# Fitting an antibody Fv to a helical Nif11-like target

A helical surface that mixes exposed aliphatic residues and methionines with charged side chains poses a chemical problem: a binder must cover the nonpolar groups without stripping water from charges it cannot pair. Such a site, on a Nif11-like leader peptide family natural product from Polyangium, was the target of an antibody Fv. All structures and outcomes were computed predictions, with no affinity measured.

Target sequence: MSKKSVEELIGRALTDVEFRKKLLAAPEATLTAEGYEAGPEVIEAIKSANPDEVNAMAQGLESQMAQRKAAS

Starting Fv: VH: EVQLLESGGGVVQPGGSLRLSCAASGFNFIFLIDNWVRQAPGRGLEWVSAINNYDGSTYYADSVKGRFTISRDNSKNTLYLQMNSLRAEDTAVYYCAKTLPFIIDGIRFRLMLYWGQGTLVTVSS VL: DIVMTQSPLSLPVTPGEPASISCRSSQSLLESDGNTYLDWYLQKPGQSPQLLIYLASNRFSGVPDRFSGSGSGTDFTLKISRVEAEDVGVYYCMQTLQNTPTFGQGTRLEIK

Numbering is sequential along each chain and follows no antibody scheme.

## Heavy Asp34→Pro and light Glu31→Asp

Neither original residue made steady contact with the target. With these mutations, predicted affinity stayed about where it was, and the starting design remained the running best. Neither replacement engaged the target. Elsewhere, polar bonds to target Glu7 were lost, perhaps offset by new packing against target Ala45.

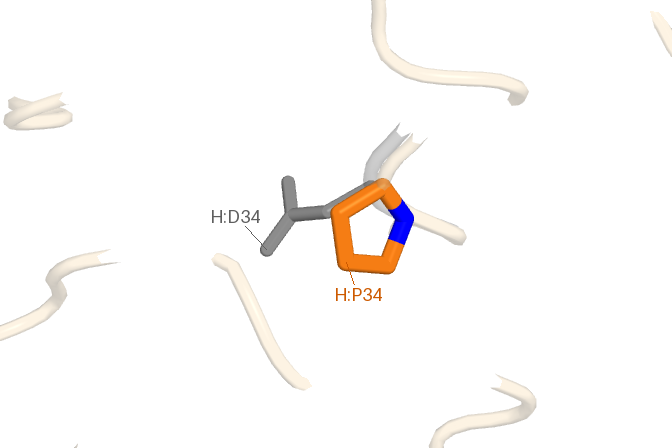
Heavy Asp34→Pro is shown with the old side chain gray and the new orange; target residues, blue in other close-ups, are too distant to appear. Each close-up shows one of several predicted models, with close polar atoms joined by dashes; the text follows the consensus of the predictions, so the two can differ.

## Heavy Ile103→Val and light Tyr54→Asp

Heavy Ile103, in CDR-H3, lay against target Glu7 and Glu8, and framework light Tyr54 against target Gln64 and Met65. Scoring placed the mutant's predicted binding roughly level with the running best, which was retained. Valine kept the packing and a backbone hydrogen bond to target Glu7, while aspartate lost its packing but still bonded to target Gln64, possibly explaining the tolerance.

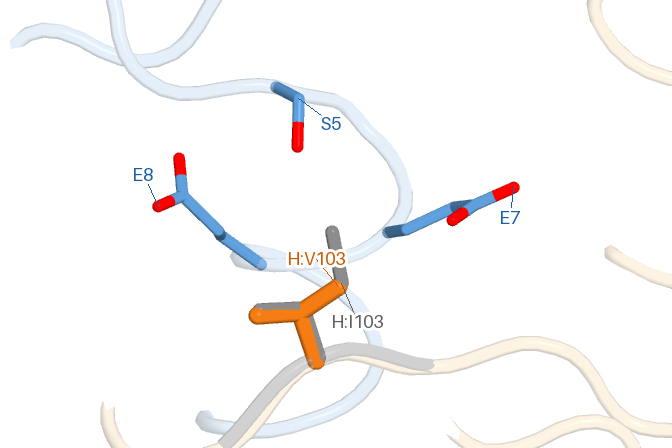
Heavy Ile103→Val is shown beside target Ser5, Glu7 and Glu8.

## Heavy Tyr114→Phe and light Ser61→Met

Heavy Tyr114 grazed target Met57, and the backbone of light Ser61 hydrogen-bonded to target Gln64. The pair seemed to leave predicted affinity intact and was not kept. Phenylalanine settled against target Met57 and methionine against target Gly60, apparently adding little.

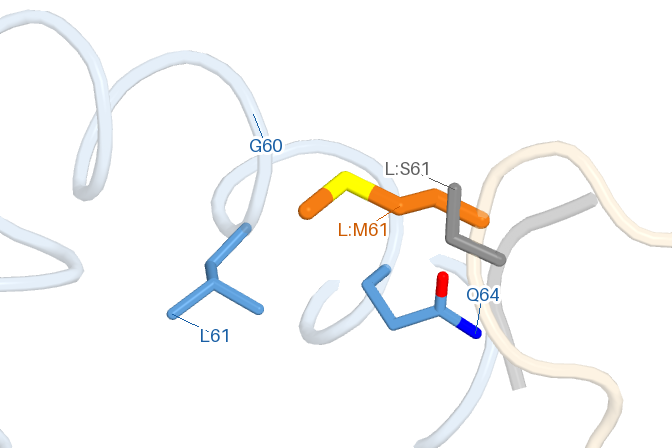
Light Ser61→Met is shown beside target Gly60, Leu61 and Gln64.

## Heavy Phe31→Val, Arg110→Lys and Tyr114→Asn

Heavy Phe31, in CDR-H1, covered target Val6, Ile10, Val42 and Ile46; heavy Arg110 formed a salt bridge with target Glu7, and heavy Tyr114 brushed target Met57. The mutant's predicted binding underperformed the running best. No replacement held a steady contact, and valine was probably too short to reach the hydrophobic patch.

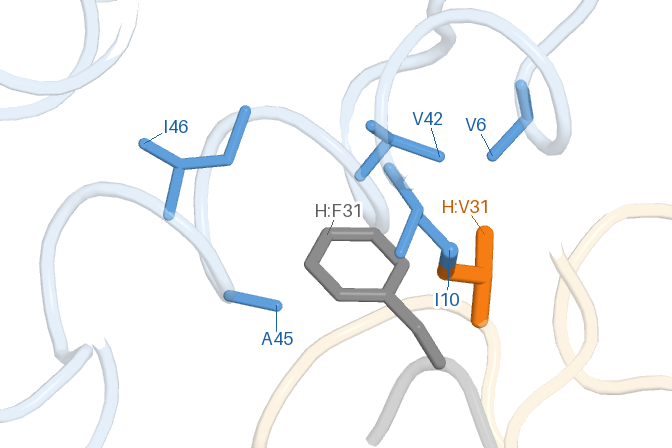
Heavy Phe31→Val is shown with target Val6, Ile10, Val42 and Ile46.

## Heavy Asn28→Thr and Phe31→Leu

Heavy Asn28 had no steady partner, whereas heavy Phe31 occupied the patch around target Ile10. Following these mutations, the Fv was predicted to bind more tightly and became the running best. Threonine hydrogen-bonded to target Glu53 and the backbone of target Asn50, while leucine traded target Val6 for Ala45. Polar anchoring beside preserved hydrophobic cover may explain the gain, though neither mutation was tested alone.

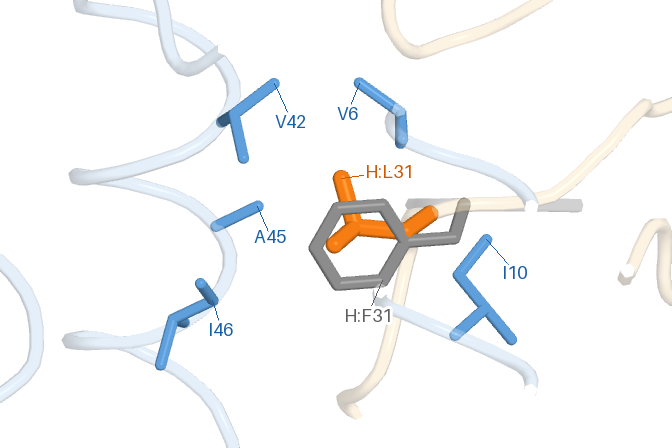
Heavy Phe31→Leu is shown with target Ile10, Val42, Ala45 and Ile46.

## Heavy Phe102→Ile and Arg110→Gln

Heavy Phe102 contacted target Ile10, Gly11, Leu14 and Met65, and heavy Arg110 paired with target Glu7. When introduced, the mutations impaired predicted binding. Isoleucine exchanged target Leu14 and Met65 for Leu61, and glutamine found no steady partner. The uncompensated loss of the salt bridge was a plausible cost.

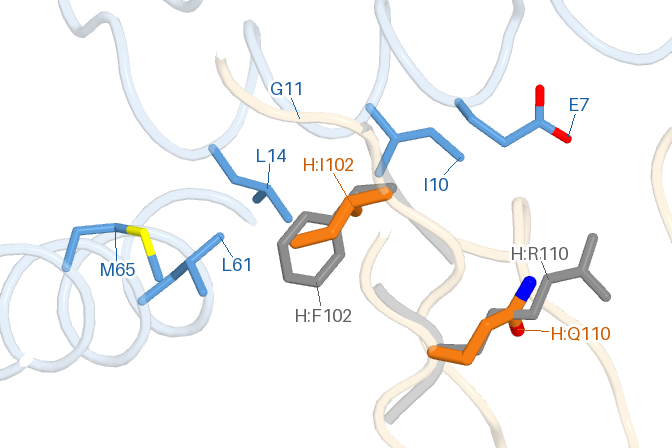
Heavy Phe102→Ile and Arg110→Gln are shown with target Glu7, Ile10, Leu14 and Leu61.

## Heavy Pro101→Val, Phe102→Ile and Leu113→Asp

Heavy Pro101 rested on target Glu7, heavy Phe102 covered the surface around target Gly11, and heavy Leu113 grazed target Leu61. With these mutations, predicted affinity rose, giving a new running best. Isoleucine again met target Ile10, Gly11 and Leu61, while valine and aspartate made little or no contact. Heavy Phe29 gained a backbone hydrogen bond to target Glu53 and heavy Ile104 reached target Leu61, suggesting that the loops had resettled favorably.

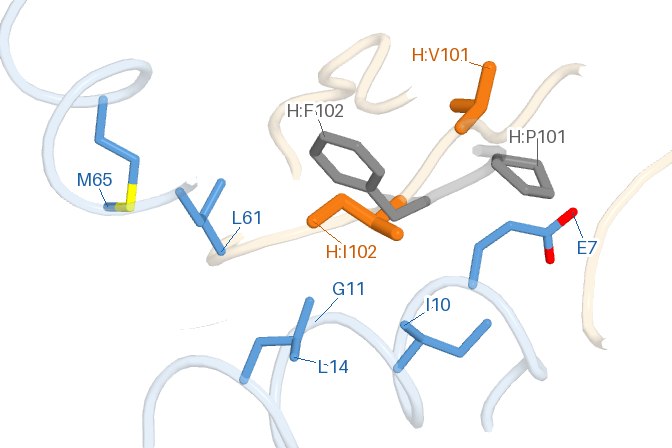
Heavy Phe102→Ile and Pro101→Val are shown with target Glu7, Ile10, Gly11 and Leu61.

## Heavy Phe29→Tyr, Ile102→Arg and Ile103→Tyr

Heavy Phe29 touched target Ile10 and Met57, heavy Ile102 target Ile10, Gly11 and Leu61, and heavy Ile103 target Glu7 and Glu8. Scoring placed predicted binding far below the running best. The complex could not be modelled reliably, so contacts offered no explanation, although burying arginine among nonpolar residues would probably be costly.

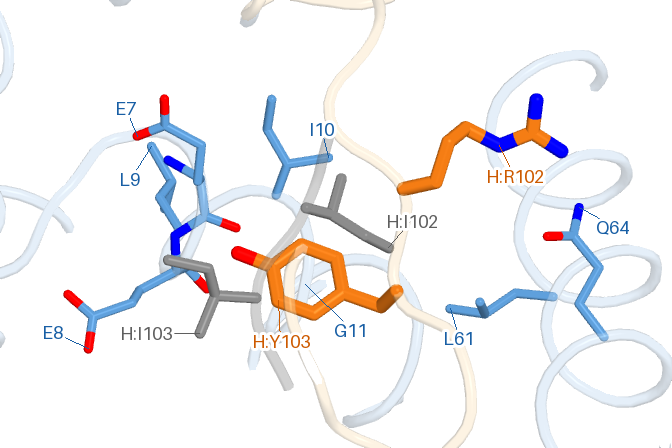
Heavy Ile103→Tyr and Ile102→Arg are overlaid on the earlier design's pose, near target Glu7, Glu8, Ile10 and Leu61.

## Heavy Thr28→His, Ile30→Met and Ile102→His

Heavy Thr28 bonded to target Glu53, heavy Ile30 touched target Ala45, and heavy Ile102 bridged target Ile10 and Leu61. The mutations seemed to diminish predicted affinity greatly. No trustworthy binding geometry emerged; histidine may have been too polar at heavy position 102 or too bulky at 28.

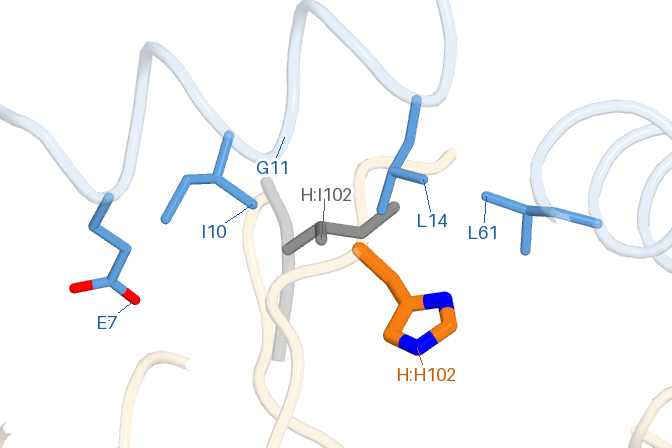
Heavy Ile102→His is shown with target Ile10, Gly11, Leu14 and Leu61.

## Heavy Leu31→Tyr, Val101→Tyr and Ile104→Met

Heavy Leu31 covered target Ile10, Val42 and Ala45, heavy Val101 skimmed target Glu7, and heavy Ile104 met target Gly11, Thr15, Leu61 and Met65. The mutant's predicted binding fell far short of the running best. The Fv shifted, bringing heavy Tyr31 against target Met57 and breaking the hydrogen bonds to target Glu53, while methionine lost target Leu61. The patch that had accepted phenylalanine perhaps could not accommodate tyrosine's hydroxyl.

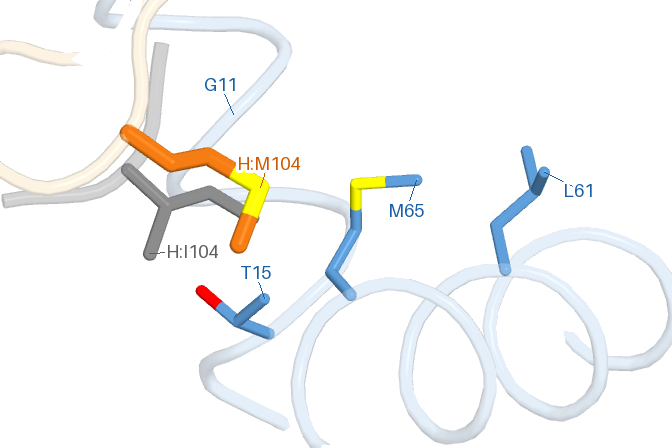
Heavy Ile104→Met is shown with target Gly11, Thr15, Leu61 and Met65.

## Heavy Ile107→Glu, Arg110→Gln and Met112→Leu

Heavy Ile107 grazed target Arg68, heavy Arg110 by now only brushed target Gln64, and heavy Met112 lay against target Met57. When introduced, these mutations improved predicted binding, and the mutant became the running best. Glutamate formed a salt bridge with target Arg68, the glutamine backbone bonded to target Gln64, and leucine drew back from target Met57. Heavy Arg108 also paired with target Glu7, so better charge complementarity was a likely cause.

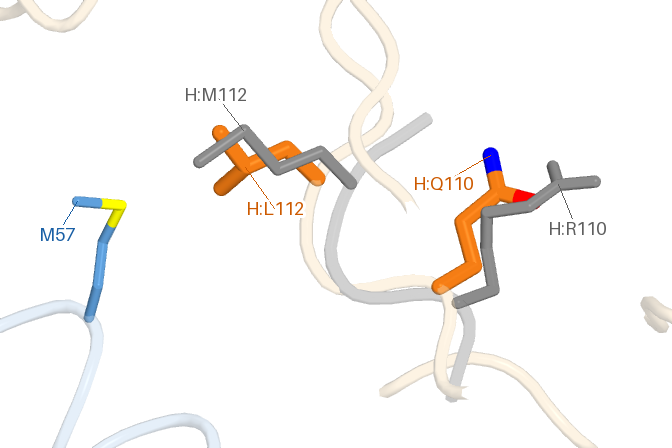
Heavy Arg110→Gln and Met112→Leu are shown with target Met57.

## Heavy Ile102→Phe, Ile103→Thr and Gln110→Tyr

Heavy Ile102 sat over target Ile10, Gly11 and Leu61, heavy Ile103 lay along target Lys4, Glu7 and Glu8, and heavy Gln110 bonded to target Gln64. Following the mutations, the Fv was expected to bind less tightly. Phenylalanine added target Glu7 and Leu14, and both other replacements kept their backbone bonds. However, threonine lost the side-chain packing and heavy Phe29 left target Ile10, which may have outweighed the gains.

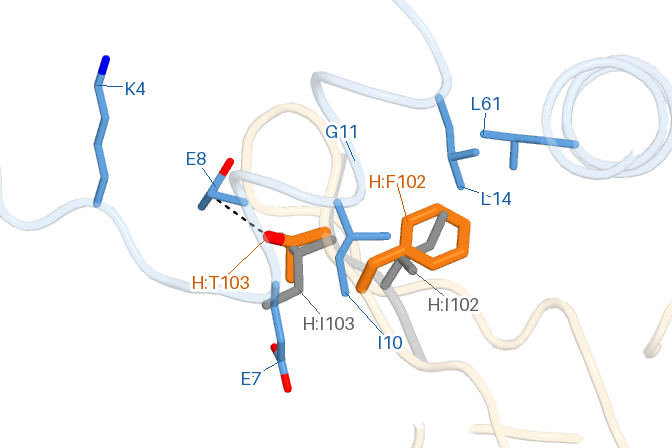
Heavy Ile102→Phe and Ile103→Thr are shown with target Lys4, Glu7, Ile10 and Leu14.

## Heavy Leu31→Pro, Glu107→Leu and Leu112→Ala

Heavy Leu31 filled the patch around target Val42, heavy Glu107 paired with target Arg68, and heavy Leu112 skimmed target Met57. With these mutations, predicted affinity fell sharply. Proline and alanine made no steady contact, and leucine only grazed target Arg68. Removing a hydrophobic anchor and a salt bridge together probably accounted for the size of the drop.

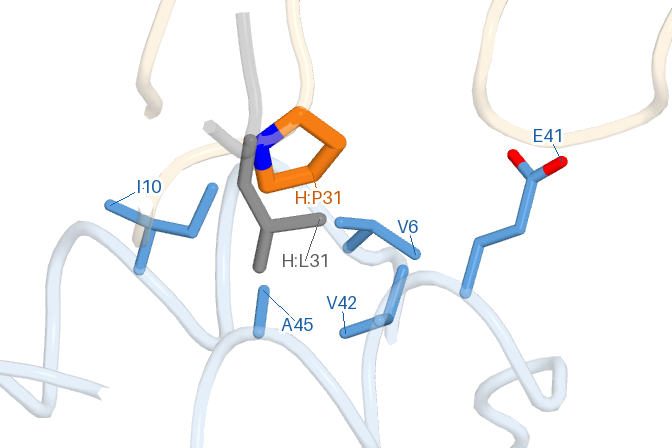
Heavy Leu31→Pro is shown with target Ile10, Val42 and Ala45.

## Heavy Gly26→Ser, Phe109→Trp and Leu111→Phe

Heavy Gly26 brushed target Glu53, heavy Phe109 spanned target Leu61, Gln64, Met65 and Arg68, and heavy Leu111 met target Met57 and Leu61. Scoring placed predicted binding below the running best. Serine changed little and phenylalanine added target Leu14 and Gly60, but tryptophan lost target Leu61 and Gln64. The larger rings may have unsettled the fit, since heavy Phe29 also lost target Ile10 and Glu53.

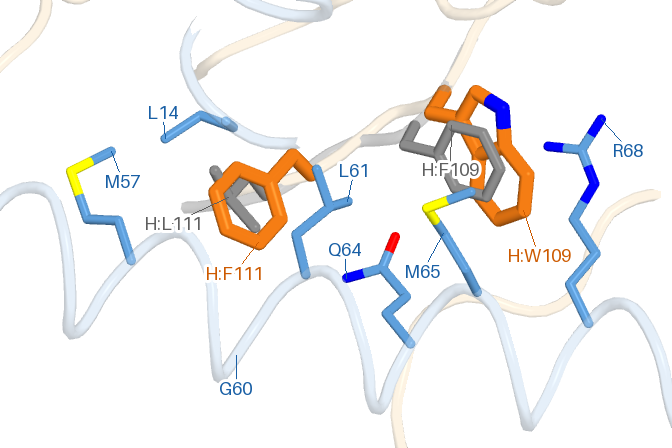
Heavy Leu111→Phe and Phe109→Trp are shown with target Leu14, Met57, Leu61 and Arg68.

## Heavy Ile102→Leu and Leu111→Val

Both original residues touched target Leu61, with heavy Ile102 also on target Ile10 and Gly11 and heavy Leu111 on target Met57. The pair seemed to diminish predicted affinity. Leucine gained target Leu14, but valine no longer reached target Met57 and heavy Phe29 lost target Ile10. Side-chain shape and length apparently mattered beyond hydrophobicity.

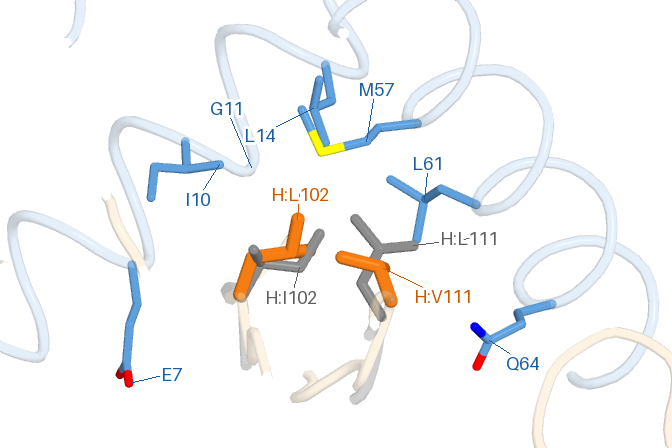
Heavy Ile102→Leu and Leu111→Val are shown with target Ile10, Leu14, Met57 and Leu61.

## Heavy Ile103→Tyr and Leu112→Met

Heavy Ile103 contacted target Lys4, Glu7 and Glu8, while heavy Leu112 scarcely reached target Met57. The mutant's predicted binding underperformed the running best. Tyrosine kept the same partners, and methionine engaged target Met57 as heavy Leu111 lost it. This exchange did not clearly explain the decline.

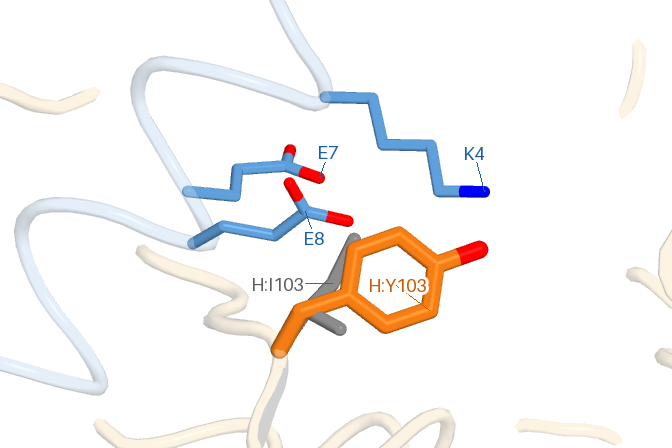
Heavy Ile103→Tyr is shown with target Lys4, Glu7 and Glu8.

## Heavy Ile102→His and Gln110→Asn, with light Arg59→Gln

Heavy Ile102 covered target Ile10, Gly11 and Leu61, heavy Gln110 bonded to target Gln64, and light Arg59 grazed target Gln64 and Gln67. Following these mutations, the Fv was predicted to bind far less tightly and could not be placed with confidence. Both mutants carrying heavy His102 ended this way, implicating that residue without isolating it.

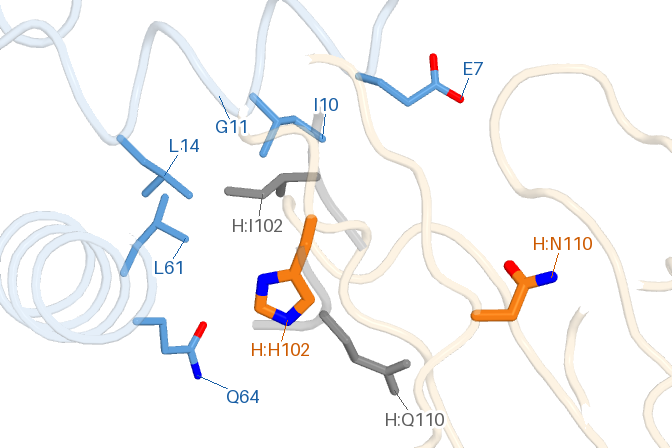
Heavy Ile102→His and Gln110→Asn are shown with target Ile10, Gly11, Leu61 and Gln64.

## What the predictions favored

The best design carried heavy Asn28→Thr, Phe31→Leu, Pro101→Val, Phe102→Ile, Ile107→Glu, Arg110→Gln, Met112→Leu and Leu113→Asp, with the light chain unchanged. Its interface was confidently modelled, and its predicted binding far surpassed that of the start.

Final Fv: VH: EVQLLESGGGVVQPGGSLRLSCAASGFTFILLIDNWVRQAPGRGLEWVSAINNYDGSTYYADSVKGRFTISRDNSKNTLYLQMNSLRAEDTAVYYCAKTLVIIIDGERFQLLDYWGQGTLVTVSS VL: DIVMTQSPLSLPVTPGEPASISCRSSQSLLESDGNTYLDWYLQKPGQSPQLLIYLASNRFSGVPDRFSGSGSGTDFTLKISRVEAEDVGVYYCMQTLQNTPTFGQGTRLEIK

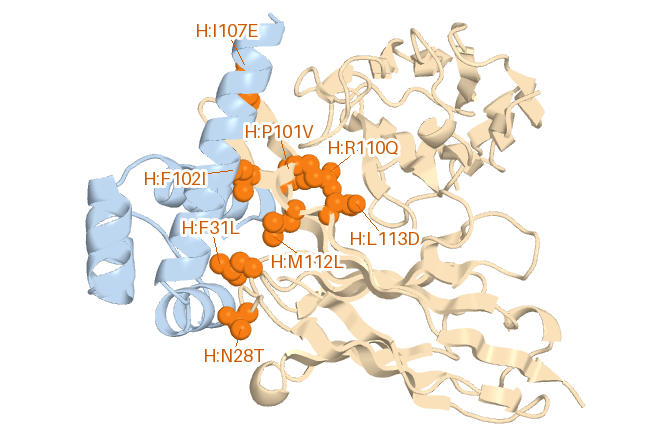
The final complex is shown with the target pale blue, the Fv pale orange and side chains differing from the start as orange spheres.

Because mutations came in groups, preferences at single positions remain inferences. The predictions favored a closely fitted nonpolar center: heavy Phe29 and Leu31 around target Ile10, branched aliphatic heavy Ile102 and Ile104 over target Gly11 and Leu61, and heavy Phe109 and Leu111 along the helical surface from target Met57 to Arg68.

Around that center, they favored matched polar partners: a small hydrogen-bonding residue, heavy Thr28, for target Glu53, acidic heavy Glu107 for target Arg68, and basic heavy Arg108 for target Glu7. Heavy Ile103 added packing and a backbone bond at target Glu7, while light Tyr54 and the backbone of heavy Gln110 held target Gln64.

They disfavored combinations that put arginine or histidine at heavy 102, placed valine, proline or tyrosine at heavy 31, resized heavy Leu111, or gained local contacts while drawing heavy Phe29 away from target Ile10.